Q: The target is 3-deoxy-D-manno-octulosonate 8-phosphate phosphatase from the Parcubacteria group: MNAQLSTQDIQERLAKIKLLALDFDGIFTDGSVYVDENEKETVRCDRRDGLGFEMLRHAQIPACIISREPNPVVAARAKKLQLHYWQSVEKGNGKLDILTTHCQELGITVLEVAYMGDDINDLAILHAVGLAVTVPDGHPLVIQAAHHVTTKHGGRGAIREIIEALLIAQGFDLTKLVL

The starting nanobody, numbered sequentially along its chain, is: QVQLQESGGGLVQAGGSLRLSCAASGSIYYPIAMGWYRQAPGKEREFVAGIPWFGKTEYADSVKGRFTISRDNAKNTVYLQMNSLKPEDTAVYYCAVRASPRSGSSLSSPSSYDYWGQGTQVTVSS

Co-folded model of the target and the binder:
Amino acid sequence: MNAQLSTQDIQERLAKIKLLALDFDGIFTDGSVYVDENEKETVRCDRRDGLGFEMLRHAQIPACIISREPNPVVAARAKKLQLHYWQSVEKGNGKLDILTTHCQELGITVLEVAYMGDDINDLAILHAVGLAVTVPDGHPLVIQAAHHVTTKHGGRGAIREIIEALLIAQGFDLTKLVL
Amino acid sequence: QVQLQESGGGLVQAGGSLRLSCAASGSIYYPIAMGWYRQAPGKEREFVAGIPWFGKTEYADSVKGRFTISRDNAKNTVYLQMNSLKPEDTAVYYCAVRASPRSGSSLSSPSSYDYWGQGTQVTVSS
């Protein structure tokens, strides 16, 4: 059974979102990693996401990263983008537990969260949130469970796409948020 | 580094009103919560009011119904509207900010706040 919503239903949910929470690998990146002989790992992120998060900050809509990835690139990217983050998150319901606690700190519920994830370890959190979002190259089970699939891929504009959709659904003028 | 500047303190007669404000500046991400504490001479610092980013406020029992906390997220500023002031409200009032996520959600625990202001004196005369 496909959980994808109509365009109108997606817009209605986006209008209620108070927090954008994101996985890192496959969302900020295309899931690829460059590994050298010294085991140094490097990832590629999309620079276009930076202005997207700036717009969210000016709109006073929090965003955060919740990742099982231990590599310091997560922290480095989060600091550059001024995002709160958790990495090395425990298996199972670890991501959902972190999200639930953060929602309590912010004064919201998980039903006011949009979450972007792409793999089966995200299914529990995707089932719990108010808007489950994935990317076109997400795992087939995640695509089936998501309310919305972006047009653009992870690491290639998917985050920027959802940020703009969220801001438009909430009545923001994108051109004023960048001034 | 986050800097907190309180303002709005002063001398007021019992039954009067004051409005405190506290602006947070510097390297601040979206502040998770903001709050007010106070300390009277010879007493421990005590919780007055707290407000998370999305506004489910908490108050100390001694100020409920008289004080209102609010925040302007665009300015990273927290306010305390103090009405029906009593001489026992006389204290130095401190602004506090939780700038980073933490385990636990108690707004009344001073250990849940990362940054503190210098304080502003409120004196309520009889």

A: Every structure and binding effect here, however plausible, is computed rather than measured.

Q: What does the candidate Y30F+F54W, in the nanobody's CDR1 and CDR2, do?

A: Computed binding goes down. Tyr30 packs against target Pro62, His84, His102 and Leu106 and hydrogen-bonds to both histidines. Phe30, lacking the hydroxyl, loses those bonds and shifts toward target Arg57, Gln60 and Ile61. Trp54 keeps most of Phe54's contacts and adds a bond to the target's Lys18 backbone, so position 30 is the likelier cause.

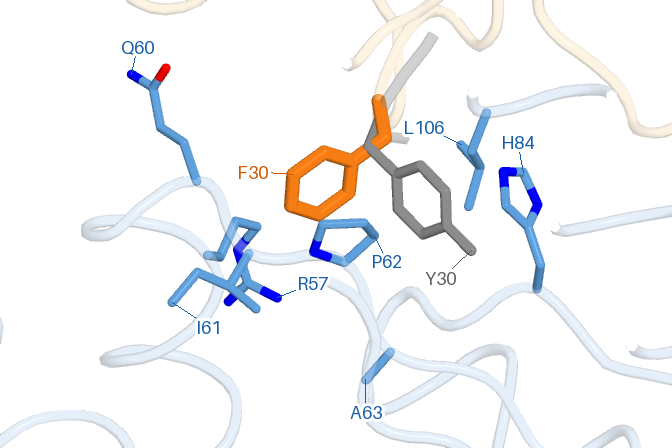
Y30F is shown near target Arg57, Pro62 and His84, with the old side chain gray, the new one orange and target residues blue. Each close-up shows one of several predicted models, with close polar atoms joined by dashes; only those that persist from model to model count as bonds in the text.

Q: What about Y29H+I32H, both in CDR1?

A: Computed binding goes down sharply, and no reliable pose emerges. In the starting design, Tyr29 hydrogen-bonds to the backbone of target Ala63, while Ile32 rests against the target's helical Glu105 and Leu106. A polar histidine may suit that leucine poorly, but either swap could be responsible.

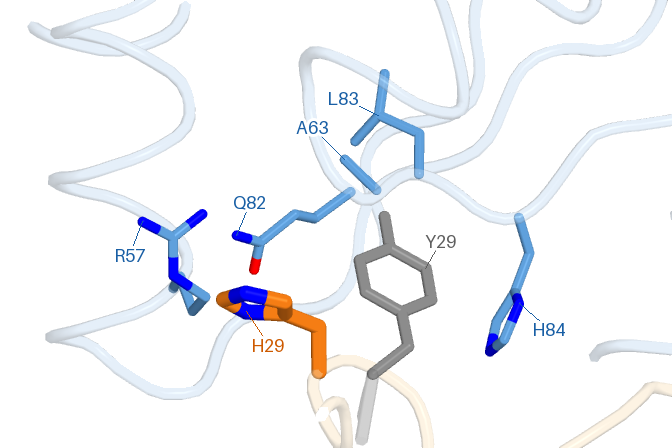
Y29H is overlaid on the earlier design's pose, near target Ala63, Gln82 and Leu83.

Q: And Y30L+A99H, in CDR1 and CDR3?

A: This pair sends computed binding down. Leu30 retains target Pro62 and the backbone bond to His84, but gives up His102 and Leu106. The binder's Ile32 also leaves that leucine. His99 gains a backbone bond to target His84, which Ala99 only grazes, but this apparently cannot offset the lost packing.

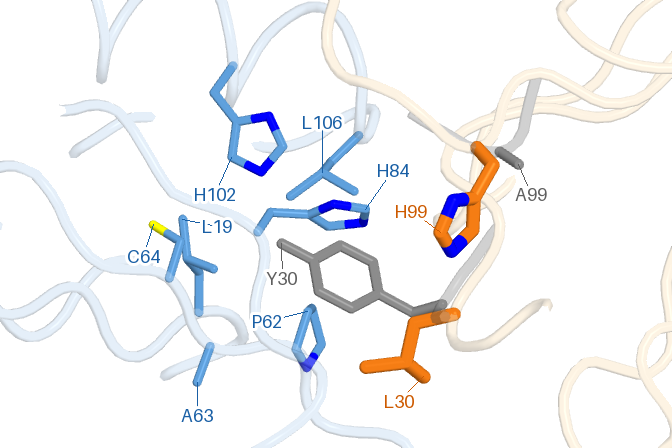
Y30L+A99H is shown with target Pro62, His84, His102 and Leu106.

Q: How does W53L+S100Q, in CDR2 and CDR3, fare?

A: Computed binding goes up, making this the running best. Leu53 keeps the hydrophobic contacts with target Pro62 and Leu106 but drops Trp53's packing and hydrogen bond at Gln60. The binder's Pro52 loosens from target Leu106, and Gln100, like serine, only brushes His84. Leucine seems sufficient for this nonpolar patch, though the contacts don't explain the gain.

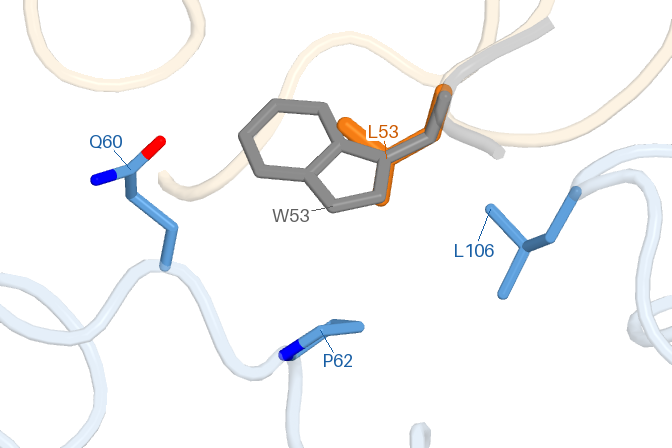
W53L is shown beside target Gln60, Pro62 and Leu106.

Q: What happens when P52T+S105T is added in those same loops?

A: Up goes computed binding, and both swaps join the running best. Where Pro52 makes only glancing contact, Thr52 packs against target Glu105 and Leu106 and hydrogen-bonds to the latter's backbone. Thr105 reaches target Gln104, whereas Ser105 has no stable partner. Threonine offers both a methyl and a hydroxyl, which plausibly suits this partly polar helix end.

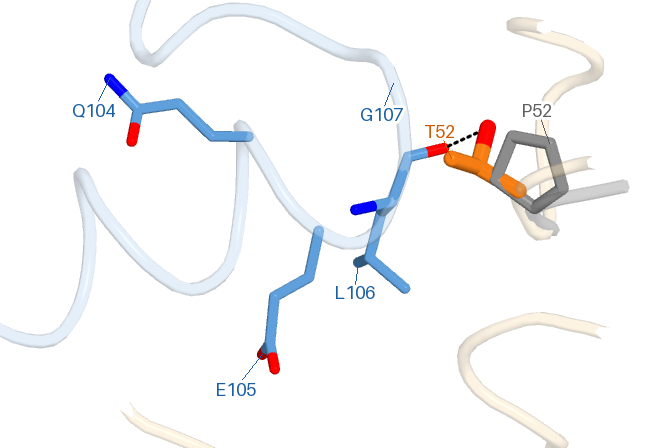
P52T is shown with target Gln104, Glu105, Leu106 and Gly107.

Q: What comes of Y29F+G104H, in CDR1 and CDR3?

A: Computed binding holds steady, and neither swap is kept. Without the hydroxyl, Phe29 loses the bond to target Ala63, along with packing on Arg57 and Leu83, retaining Gln82. His104 merely skims target Thr101 and Glu105, while the binder's Ile32 gains target His102. The Tyr29 hydrogen bond looks dispensable in this setting.

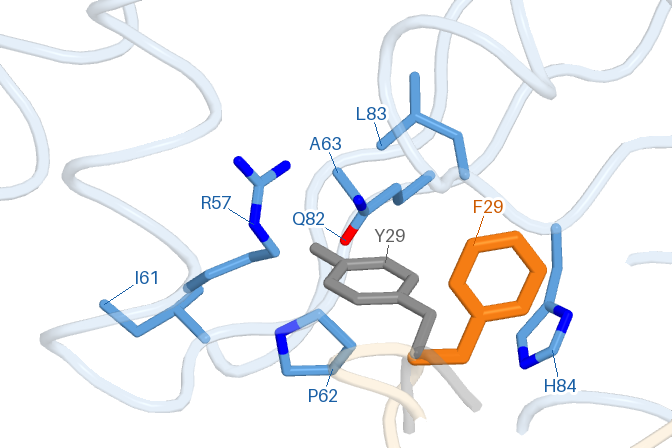
Y29F is shown among target Arg57, Ala63, Gln82 and Leu83.

Q: What about P101V+G104Y, both in CDR3?

A: Computed binding goes down. Pro101 lies against target His84, Trp86 and His102; valine loses His102, and Tyr104 finds no lasting partner. Although the binder's Ile32 picks up that histidine, it leaves target Leu106. Binder Arg102 also loses its backbone bond to target Glu105, and binder Thr105 leaves target Gln104. Proline's rigidity may hold the loop in place, though the bulky tyrosine could also disturb it.

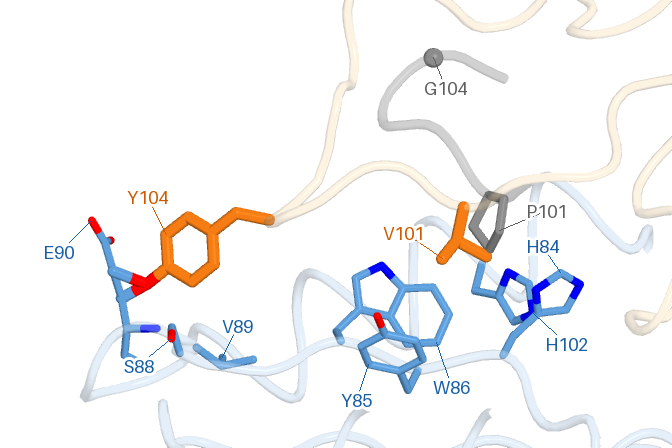
P101V+G104Y is shown with target His84, Trp86 and His102.

Q: And K56M+G104H, in CDR2 and CDR3?

A: There is no real change in computed binding, so the running best stays. Met56 touches target Gly107 just as Lys56 does, suggesting that the charge matters little there. His104 again sits at the fringe, near target Thr101 and Glu105.

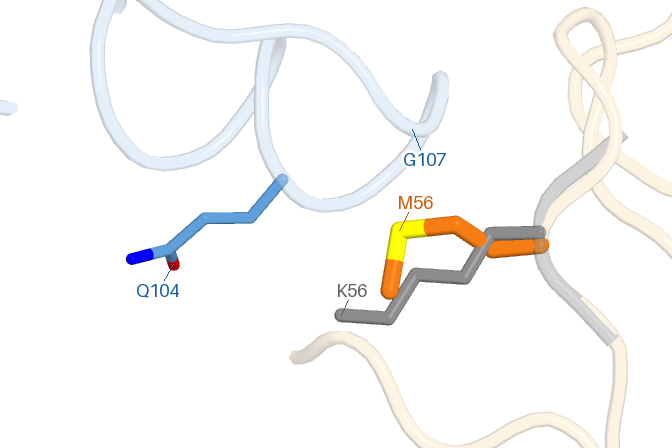
K56M is shown near target Gln104 and Gly107.

Q: What does Y29F+Y30S do in CDR1?

A: It takes computed binding down. Phe29 retains only target Arg57. Little Ser30 just grazes target Gln60, abandoning the tyrosine's site among Pro62, His84, His102 and Leu106. Since Y29F is tolerated alongside G104H, the serine may be the costlier swap in this pairing.

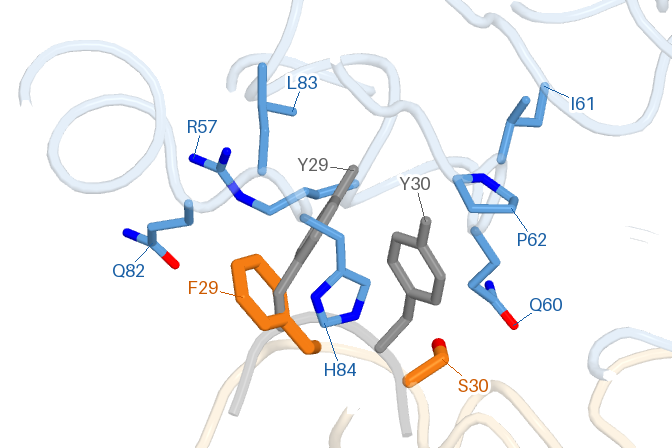
Y29F+Y30S is shown with target Arg57, Gln60, Pro62 and His84.

Q: How about I32R+T105N, in CDR1 and CDR3?

A: Computed binding goes down steeply, with no dependable pose to inspect. The swaps remove an isoleucine that covers target Glu105 and Leu106, and a threonine that meets target Gln104. Arginine might seem a good partner for the glutamate, but, as with histidine, the position may need something compact and nonpolar. Neither swap at 32 appears alone, so this remains an inference.

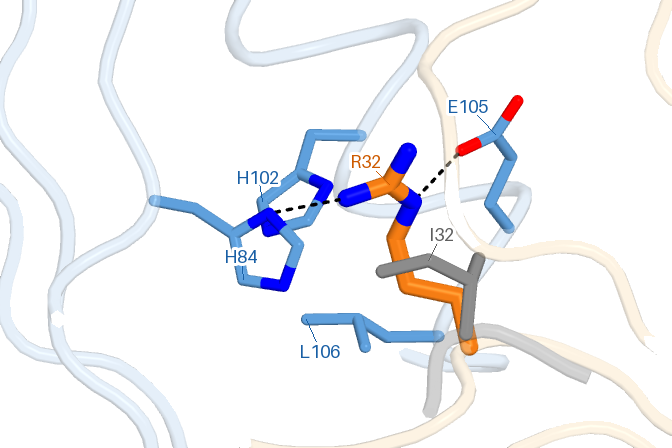
I32R is shown with target His84, His102, Glu105 and Leu106.

Q: What happens with Y29Q+Y30S+Q100F, in CDR1 and CDR3?

A: Computed binding stays about level, and the running best is unchanged. Both tyrosines' packing and hydrogen bonds disappear: Gln29 only brushes target Arg57 and Gln82, and Ser30 brushes Gln60. Phe100 remains as marginal to target His84 as glutamine. The contacts don't explain this tolerance, which cautions against calling either tyrosine essential.

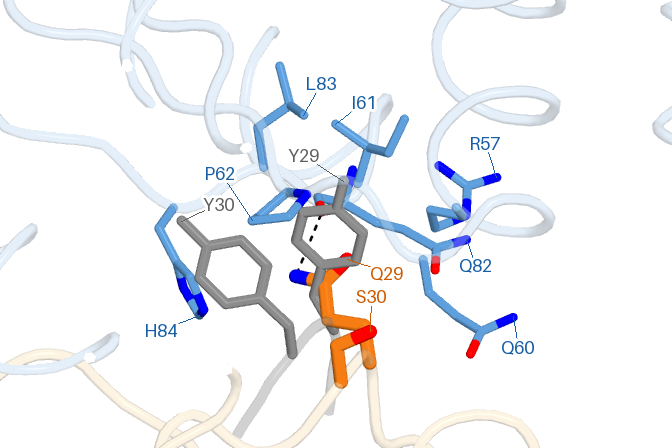
Y29Q+Y30S is shown near target Arg57, Gln60, Gln82 and His84.

Q: And A99L+G104S+S112N, all in CDR3?

A: Computed binding goes up, and all three enter the running best. Leu99 makes a backbone hydrogen bond to target His84, while Ser104 stays peripheral and Asn112, like the serine before it, has no stable contact. The binder's Ile32 gains target His84 and His102, and Tyr30 now bonds to His84 through its side chain instead of its backbone. The benefit may be indirect, since His99 makes the same backbone bond in a candidate that fares worse.

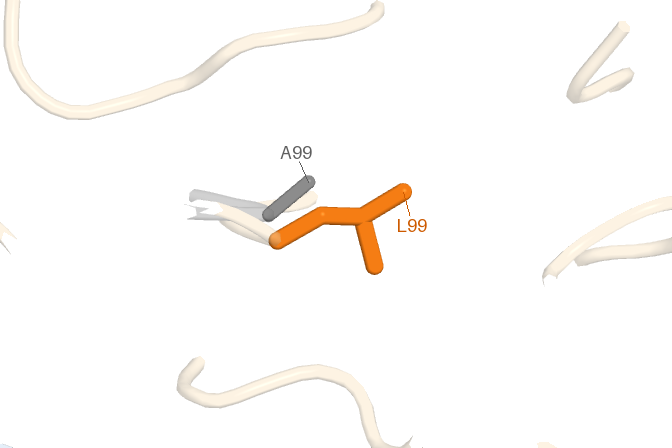
A99L is shown with no target residue close enough to be drawn.

Q: What does S27K+P31I bring to CDR1?

A: With these, computed binding goes up, giving a new running best. Lys27 reaches target Gln82, where serine has no steady contact; neither Pro31 nor Ile31 engages the target. The binder's Tyr29 moves from target Gln82 and Leu83 to Ile61 and Pro62, adding a bond to the Ile61 backbone, while Tyr30 loses its bond to target His84. Removing proline may let the loop resettle, though lysine's reach could matter too.

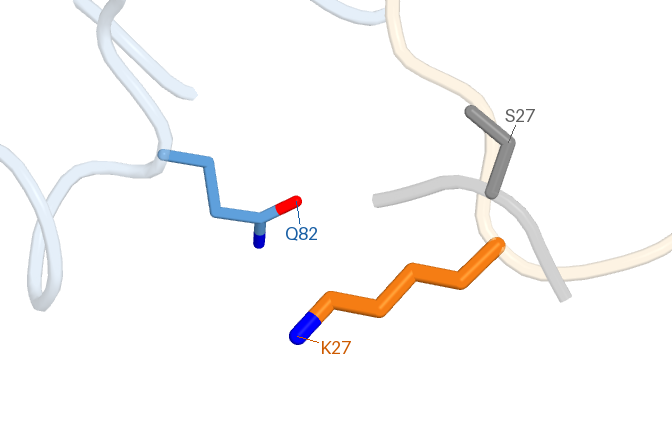
S27K is shown beside target Gln82.

Q: What about Y29E+R98M, in CDR1 and CDR3?

A: Computed binding goes down. Met98 loses the arginine's packing and salt bridge with target Glu105. Glu29 shifts to target Gln82, Leu83 and His84, surrendering the tyrosine's bonds to the Ile61 and Ala63 backbones. The binder's Ile28 and Tyr30 gain contacts, but Thr52 leaves target Gly107 and framework Asn73 loses its bond to target Gln60. The missing charge pair is a plausible contributor.

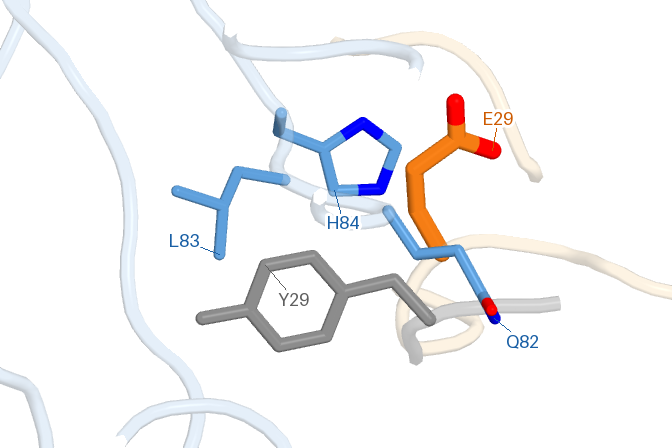
Y29E is shown near target Gln82, Leu83 and His84, with the old binder overlaid on the new pose.

Q: And Y30N+R98N, in the same loops?

A: Here too, computed binding goes down. Short, neutral Asn98 makes no lasting contact with target Glu105. Asn30 bonds to the target's Gln82 backbone and keeps His84, but uncovers Pro62 and Leu106. The binder's Lys27 and Tyr29 also lose packing, despite new contacts from Tyr29, Ile32 and Ser103. Added polar bonds apparently don't replace the salt bridge and hydrophobic cover.

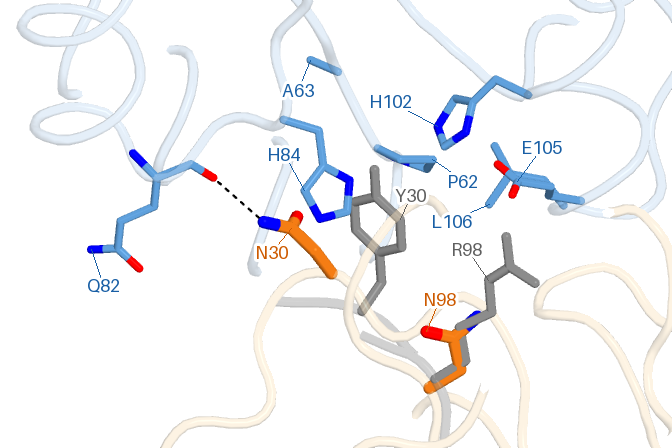
Y30N+R98N is shown with target Pro62, Gln82, His84, Glu105 and Leu106.

Q: How does Y29F+Y30L+S104F, in CDR1 and CDR3, compare?

A: The candidate's computed binding goes down. Phe29 cannot make the hydroxyl's bonds to target Ile61 and Ala63, and moves to Gln82 and His84. Leu30 keeps target Pro62 and His84 but misses Leu106, while Phe104 stays peripheral. The binder's Ile32 gains target His84, but Lys27 and Asn73 lose their contacts. Tyr29's hydroxyl may matter more in this rearranged loop, though no swap is isolated.

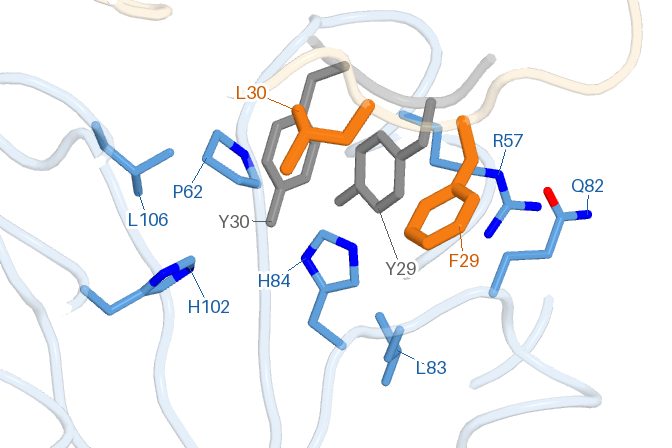
Y29F+Y30L is shown among target Arg57, Pro62, Gln82, His84 and Leu106.

Q: Which design is best overall?

A: The one carrying S27K+P31I+P52T+W53L+A99L+S100Q+G104S+S105T+S112N. Its computed binding is far above the start's, and its interface is confidently predicted.

Its sequence is: QVQLQESGGGLVQAGGSLRLSCAASGKIYYIIAMGWYRQAPGKEREFVAGITLFGKTEYADSVKGRFTISRDNAKNTVYLQMNSLKPEDTAVYYCAVRLQPRSSTSLSSPSNYDYWGQGTQVTVSS

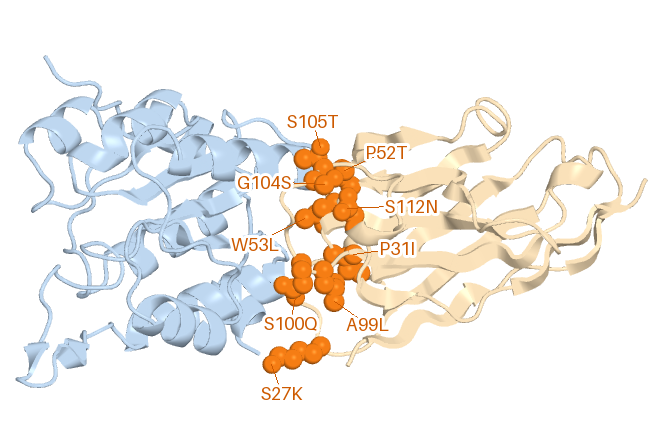
The final complex shows the target in pale blue, the binder in pale orange and side chains that differ from the start as orange spheres.

Q: What does this target want from a binder?

A: The predictions favor hydrophobic cover over target Pro62 and Leu106, supplied by the binder's Tyr30, Leu53 and Phe54, with compact Ile32 against the target helix and Pro101 against target His84, Trp86 and His102.

Around that core, they favor well-placed polar groups: binder Arg98 pairing with target Glu105, Thr52 bonding to the target's Leu106 backbone, and Tyr29 bonding to its Ile61 and Ala63 backbones. Binder Lys27 and Thr105 extend the edges to target Gln82 and Gln104, while positions 56, 100 and 104 seem more permissive.

The predictions argue most strongly against candidates with polar or charged residues at binder position 32, and also against removing Arg98 or Pro101. Replacing Tyr30 usually accompanies a loss, though not always. Because the swaps all come in groups, these preferences are inferred from combinations.